Engineer: A tyrosine on a loop of Immunity protein 8, from Eubacteriales, has side chains from the helices of our minibinder gathered around it.

The target is: MEIKAINIKQKDYIDEEDFFLSCEVFIGPQKENYVYEVYDFNVISIKRLYEGFPDNGIMLNKGWMITKYYDESEMKQKINAIIKNCISDTDKNTYLNISSYFRMQES

The starting binder is: RRKPDDEALSERVRRLFFGSAGGESWFIDESEIPPSEDTLDALLDEIFAALERARELEAAGDTEKARLAARFLRRLYKRFLFLYARLRRQ

This is the structural model for those sequences.
């Protein structure tokens, strides 16, 4: 299982400490093209999150990656680590395990 | 020797919509992809390749992989229609 692509659907970027990304990640077997699951996730800088935090509210979100700085290499490394921890006896179970971290897109 | 222009365009389309494990950057900003006839032609090539792969998987009895390939095919087709509509509005 490997990352095939990460697509930025929406990017609101001021600088490396002030940004938000709405992303989707494509994950599928090595040596296989056109066969993968797609997941939604967001990336937000801690400063952006603090500034946008709901007044008198609690935030409970699935699939949010919170970071100090914009760094695509660190984002990729984190997703790879999640995939490795989710590996199971079947590809189907691996996809289901990954869905506890990121929102699996519906068929 | 393979045709470099054909291979380069196909690889560009793959990188624009799917990325490559061998690339230095896997993050693709879809909003930075302008519509063009070359992009639409390359996307059609990927649509037909995904269709062929889905049919091969069905024939092999791998129904789960065939289902995923068919869903990906539908995704490619939706992106084609979106870019086609943008190109016609120019």
């Amino acid at each position: 299982m490997e990352i095939k692509a990460i697509n930025i659907k929406q990017k609101d970027y001021i600088d490396e400490e002030d940004f938000f990304l709405s992303c989707e990640v494509f994950i599928g077997p090595q040596k296989e093209n056109y066969v993968y699951e797609v997941y939604d996730f967001n990336v937000i800088s801690i400063k952006r999150l603090y500034e946008g935090f709901p007044d008198n509210g609690i935030m409970l979100n699935k699939g949010w990656m919170i970071t100090k700085y914009y760094d695509e290499s660190e984002m990729k490394q984190k997703i790879n680590a999640i995939i490795k921890n989710c590996i199971s006896d079947t590809d189907k179970n691996t996809y289901l395990n990954i869905s506890s971290y990121f929102r699996m897109q519906e068929s | 020797r393979r045709k470099p222009d054909d291979e380069a365009l196909s690889e560009r389309v793959r990188r624009l919509f799917f990325g490559s494990a061998g690339g230095e950057s896997w993050f693709i900003d879809e909003s930075e992809i302008p519509p063009s006839e070359d992009t639409l032609d390359a996307l059609l090539d990927e649509i037909f390749a995904a269709l062929e792969r889905a049919r091969e998987l069905e024939a092999a009895g791998d129904t789960e992989k065939a289902r995923l390939a068919a869903r990906f095919l539908r995704r490619l087709y939706k992106r084609f229609l979106f870019l086609y509509a943008r190109l016609r509005r120019q």

Analyst: That is the target's Tyr34. Elsewhere, a binder loop pairs with the target strand carrying Ile6 and Ile8, and the binder's third helix faces target Glu24 and Glu37. Every structure here is predicted, and every verdict on binding is computed from those structures, not measured.

Engineer: Call the best binder so far the template. Is Phe18Val, in its first helix, likely to hurt the interaction?

Analyst: No, it is predicted to help greatly, and this mutant becomes the template. Phenylalanine only grazes the target, whereas valine rests on target Tyr34 and makes a backbone hydrogen bond to target Tyr36. Binder Ser20 also pairs with target Lys4, though binder Trp26 loses contacts. The smaller side chain may let this stretch settle differently.

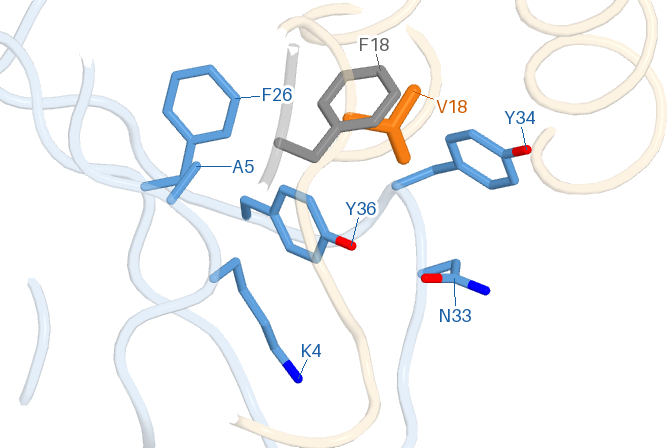
Phe18Val, with the old side chain gray, the new one orange, and target residues including Tyr34 and Tyr36 blue. In every panel, a dashed line is a polar contact in that particular model; some don't hold up in repeat predictions, and the text doesn't count them.

Engineer: Could Ala21Ile, Phe27Tyr, Glu46Pro and Phe72Tyr together boost binding?

Analyst: No, predicted binding falls sharply, so the template stays. In the binder loop, Phe27 lies against target Ile6, Ile8, Glu72 and Met75. Tyrosine loses Ile6 and Met75, perhaps because its hydroxyl suits that greasy patch poorly. Proline at 46 gives up a hydrogen bond to target Tyr34 and could distort the second helix, so the blame may be shared.

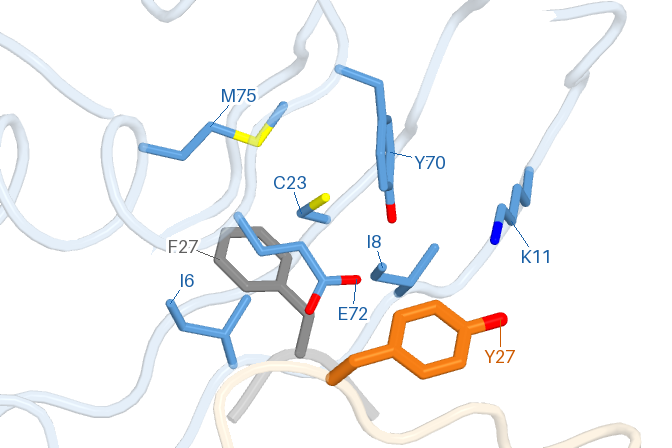
Phe27Tyr beside target Ile6, Ile8, Lys11, Glu72 and Met75.

Engineer: Would Leu16Ala with Ile28Val help or hurt?

Analyst: Help, by the prediction, and both carry forward. Valine preserves the loop's backbone pairing with target Ile6 and Ile8, while alanine mostly lets go of target Asn7. Binder Glu30 gains a hydrogen bond to that asparagine, and binder Ala21 gains one to target Asn33, so the benefit may be indirect.

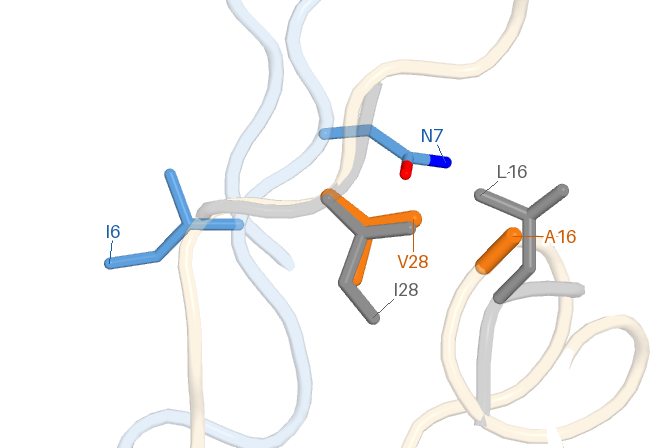
Ile28Val and Leu16Ala near target Ile6 and Asn7.

Engineer: Are Phe27Met and Arg75Glu likely to hurt?

Analyst: Yes, the modelled interaction suffers badly, and neither is kept. Methionine retains most of the phenylalanine's contacts. On the third helix, however, Arg75 forms a salt bridge with target Glu24 and leans on target Phe26, and glutamate does neither. Placing an acid opposite an acid is a plausible cause, though this mutant doesn't isolate it.

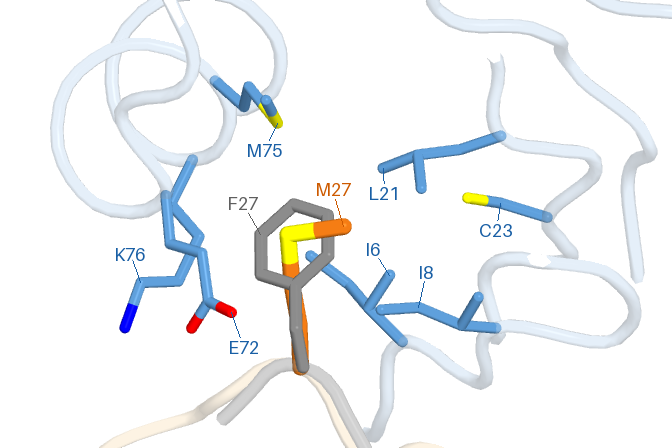
Phe27Met among target Ile6, Ile8, Glu72, Met75 and Lys76.

Engineer: Could Ser25Ala with Arg75Lys strengthen binding?

Analyst: Yes, it is expected to, giving a new template. Lysine keeps the bridge to target Glu24 and the contact with target Phe26, and adds target Val38. In the loop, alanine touches target Ala5 as well as Ile3. Either swap may help by adding nonpolar contact while the polar bonds survive.

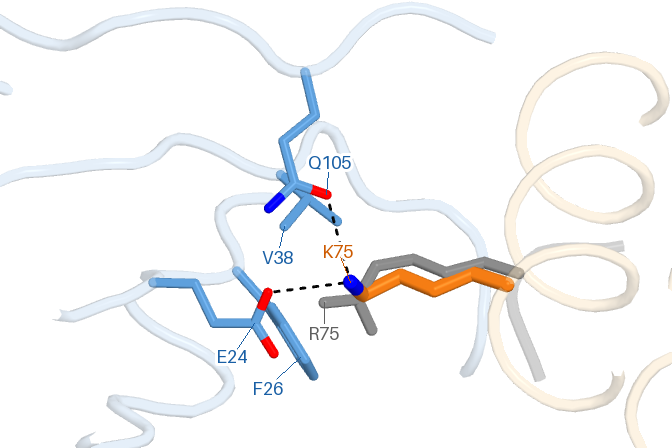
Arg75Lys with target Glu24, Phe26, Val38 and Gln105.

Engineer: Would Phe27Arg and Arg71His help or hurt?

Analyst: Hurt, severely, in the prediction, so both are dropped. Arginine at 27 abandons the hydrophobic patch and pairs with the target strand through its backbone, while binder Val28 loses its bond to target Ile6, suggesting that the loop slips. Histidine at 71, shorter than arginine and mostly neutral, loses the salt bridge to target Glu37.

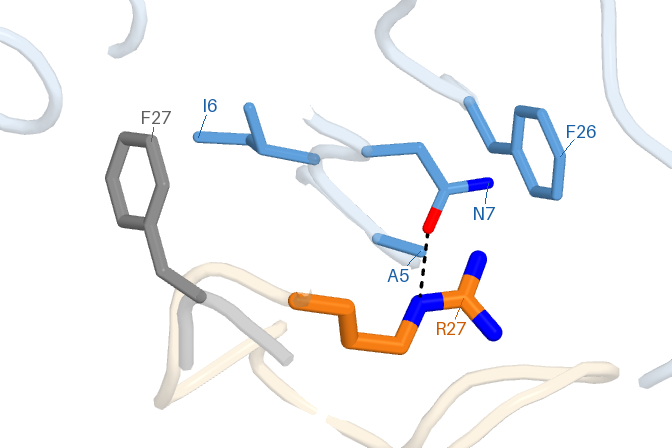
Phe27Arg near target Ala5, Ile6 and Asn7, with the old binder laid onto the new pose.

Engineer: Is a mutant with Ser20Glu, Ala21Glu, Gly22Tyr and Asp29Val likely to do harm?

Analyst: Yes, computed binding is far weaker, and the template stands. These loop swaps remove backbone hydrogen bonds to target Lys4, Asn33 and Glu2. New contacts from binder Glu20 to target Asn33 and binder Val29 to target Ile8 don't compensate. Small residues may be what lets this loop lie close.

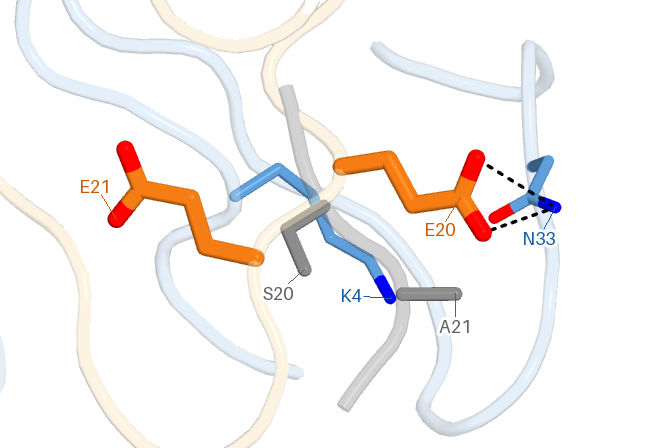
Ala21Glu and Ser20Glu near target Lys4 and Asn33, with the old binder laid onto the new pose.

Engineer: Could Gly23Ser with Arg71Tyr raise affinity?

Analyst: No, predicted affinity drops, so neither stays. Serine finds no lasting contact where glycine has only faint ones. Tyrosine spreads over target Val38, Gln105, Glu106 and Ser107 and makes hydrogen bonds there, but gives up the bridge to target Glu37. That charge pair may be worth more than the added surface.

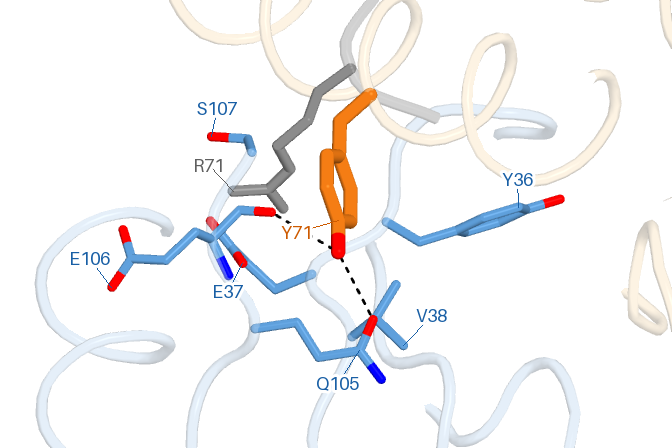
Arg71Tyr with target Glu37, Val38, Gln105, Glu106 and Ser107.

Engineer: Would Arg53Lys and Arg71Lys help or hurt?

Analyst: They are predicted to help, and both join the template. Each lysine keeps its salt bridge, 53 with target Glu32 and 71 with target Glu37. Binder Lys53 now also rests against its partner, while binder Lys71 reaches target Glu106 and the backbone of target Gln105. The same charge with a slimmer tip may fit better at either site.

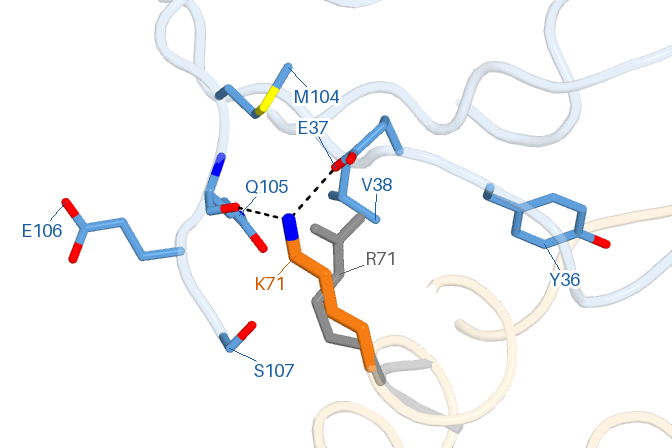
Arg71Lys with target Glu37, Gln105, Glu106 and Ser107.

Engineer: Should I expect Arg15Tyr with Leu68Ala to hurt?

Analyst: Yes, the predicted loss is large, and the mutant is set aside. Position 15 only brushes target Ala5 either way. Binder Leu68, though, sits against target Val35, Glu37 and Tyr95, and alanine is too short to replace it. That lost packing is the likelier cause.

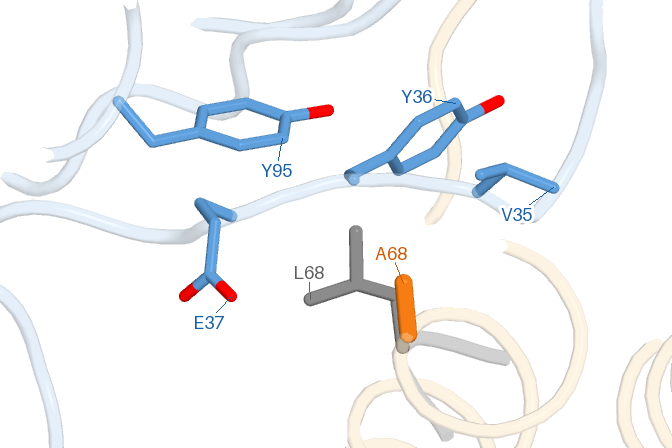
Leu68Ala facing target Val35, Tyr36, Glu37 and Tyr95.

Engineer: Could Asp29Met, Lys71Arg, Arg74Ala and Arg79Tyr boost binding?

Analyst: No, modelled binding is much poorer, leaving the template unchanged. Methionine gains packing against target Ile8 and Lys11, and arginine at 71 still pairs with target Glu37. But position 74 loses its hydrogen bond to target Ser107, and 79 its bridge to target Glu24. Stripping positive charge opposite this acidic surface may contribute, but no single swap can be blamed.

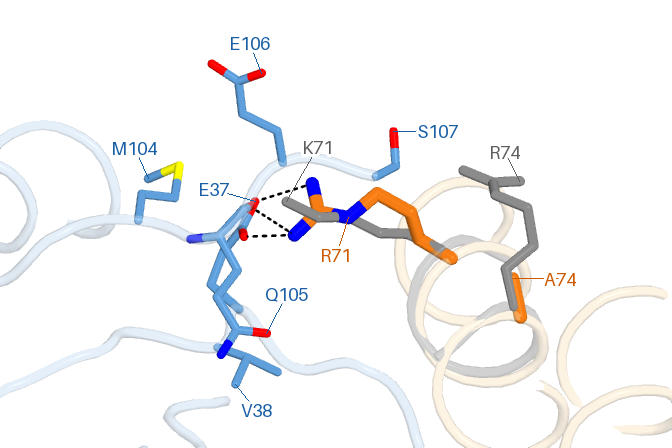
Lys71Arg and Arg74Ala near target Glu37, Gln105 and Ser107.

Engineer: Would Glu30Leu, Glu46Ile, Lys53Arg and Arg79Asp help or hurt?

Analyst: Help, the prediction says, and this becomes the template. Leucine at 30 keeps the backbone pairing with target Ile8, lies along target Asn7, Ile8 and Lys9, and removes a negative charge near target Glu24. The other swaps look costly: 46 loses its hydrogen bond to target Tyr34, 53 loses its bridge to target Glu32, and 79 turns attraction to target Glu24 into repulsion. Leucine may outweigh them, but that is an inference.

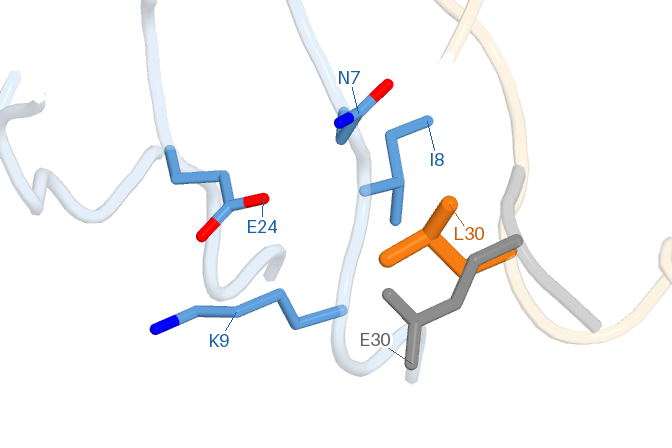
Glu30Leu beside target Asn7, Ile8, Lys9 and Glu24.

Engineer: Is Ser20Pro with Lys65Arg likely to hurt?

Analyst: No, the predicted interaction stays about the same, and the template is retained. Proline, lacking an amide hydrogen, loses the backbone pairing with target Lys4. Arginine at 65 holds target Glu32 and Val35 much as lysine does. New salt bridges, including binder Glu24 to target Lys76, may offset the loop's losses.

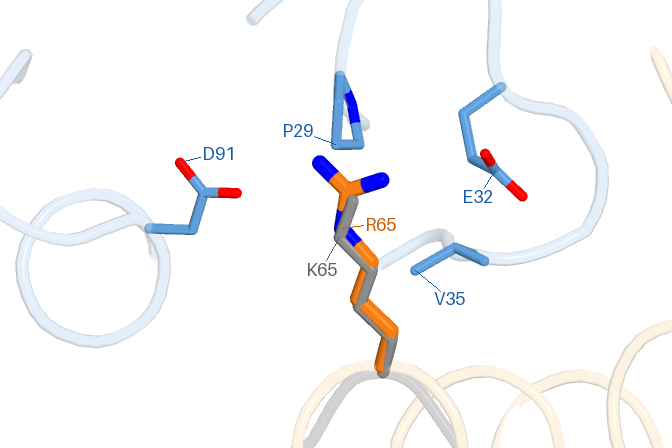
Lys65Arg near target Glu32 and Val35.

Engineer: Could Gly19Leu with Phe72Lys improve affinity?

Analyst: No, computed affinity falls steeply, so neither is adopted. Binder Phe72 nestles among target Phe26, Tyr34, Tyr36 and Val38. Lysine keeps only the tyrosines and brings a charge into a largely nonpolar site. Leucine at 19 reaches target Asn33 and Tyr34, but its neighbours Val18 and Ser20 lose backbone bonds to the target, so both swaps may cost something.

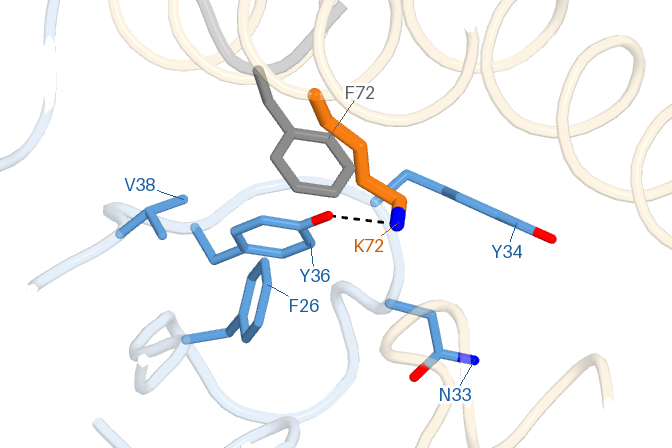
Phe72Lys among target Phe26, Tyr34, Tyr36 and Val38.

Engineer: Would Arg15Tyr, Ala21Lys, Lys71Glu and Lys75Gln help or hurt?

Analyst: Hurt, by a wide predicted margin, and the template stays. The mutant has no reliable placement on the target, so its contacts can't be read. In the template, positions 15 and 21 hardly engage, whereas Lys71 and Lys75 pair with target Glu37 and Glu24. Reversing one charge and erasing the other probably matters most.

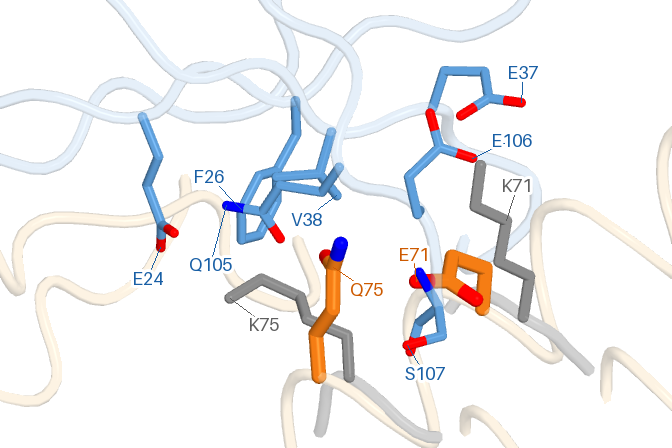
Lys75Gln and Lys71Glu near target Glu24 and Glu37, with the mutant laid onto the template's pose.

Engineer: Are Arg53Met, Leu68Ile, Lys71Thr and Lys75Trp likely to hurt?

Analyst: Yes, expected binding is far worse, and they are discarded. Again, no trustworthy arrangement emerges. Threonine and tryptophan cannot replace the lysines' salt bridges, and isoleucine reshapes the side chain that meets target Val35 and Tyr95, but their separate effects are unknown.

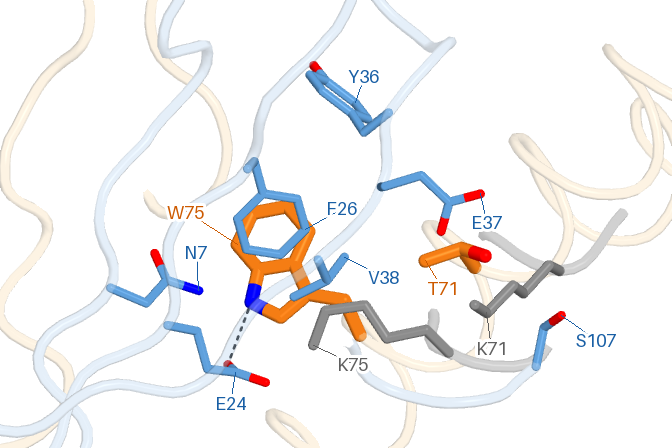
Lys75Trp and Lys71Thr with target Glu24, Phe26, Glu37 and Val38.

Engineer: Which design comes out best overall?

Analyst: The template carrying Leu16Ala, Phe18Val, Ser25Ala, Ile28Val, Glu30Leu, Glu46Ile, Arg71Lys, Arg75Lys and Arg79Asp. It is predicted to bind far better than the start, with a confidently modelled interface.

Its sequence is: RRKPDDEALSERVRRAFVGSAGGEAWFVDLSEIPPSEDTLDALLDIIFAALERARELEAAGDTEKARLAAKFLRKLYKDFLFLYARLRRQ

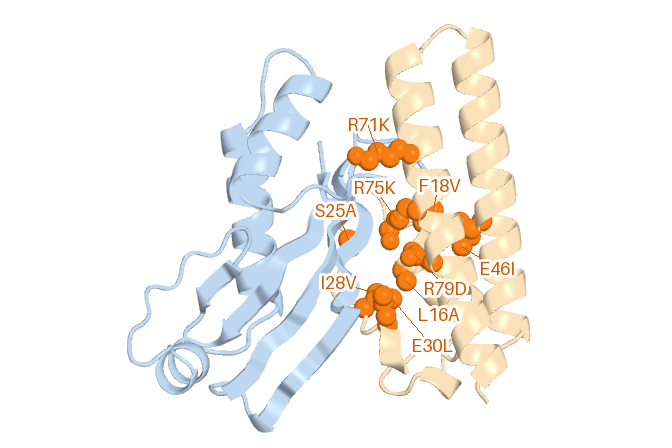
The whole final complex, with the target pale blue, the binder pale orange and side chains that differ from the start as orange spheres.

Engineer: So what does this target want from a binder?

Analyst: The predictions favor hydrophobic anchors: Phe27 against target Ile6, Ile8 and Met75, Leu68 against target Val35 and Tyr95, and Phe72 among the target's aromatics. They prefer valine to phenylalanine at 18, beside target Tyr34, the only swap assessed alone.

They also favor positive charges at 71 and 75, opposite target Glu37 and Glu24, with lysine at both in the best designs. The loop does best with small residues from 19 to 23, and with Val28 and Leu30 pairing their backbones along the target strand.

The swaps to avoid, judging from combined mutants, are those that shrink Leu68, make the aromatic anchors polar or charged, crowd the loop, or take the positive charge from 71 or 75.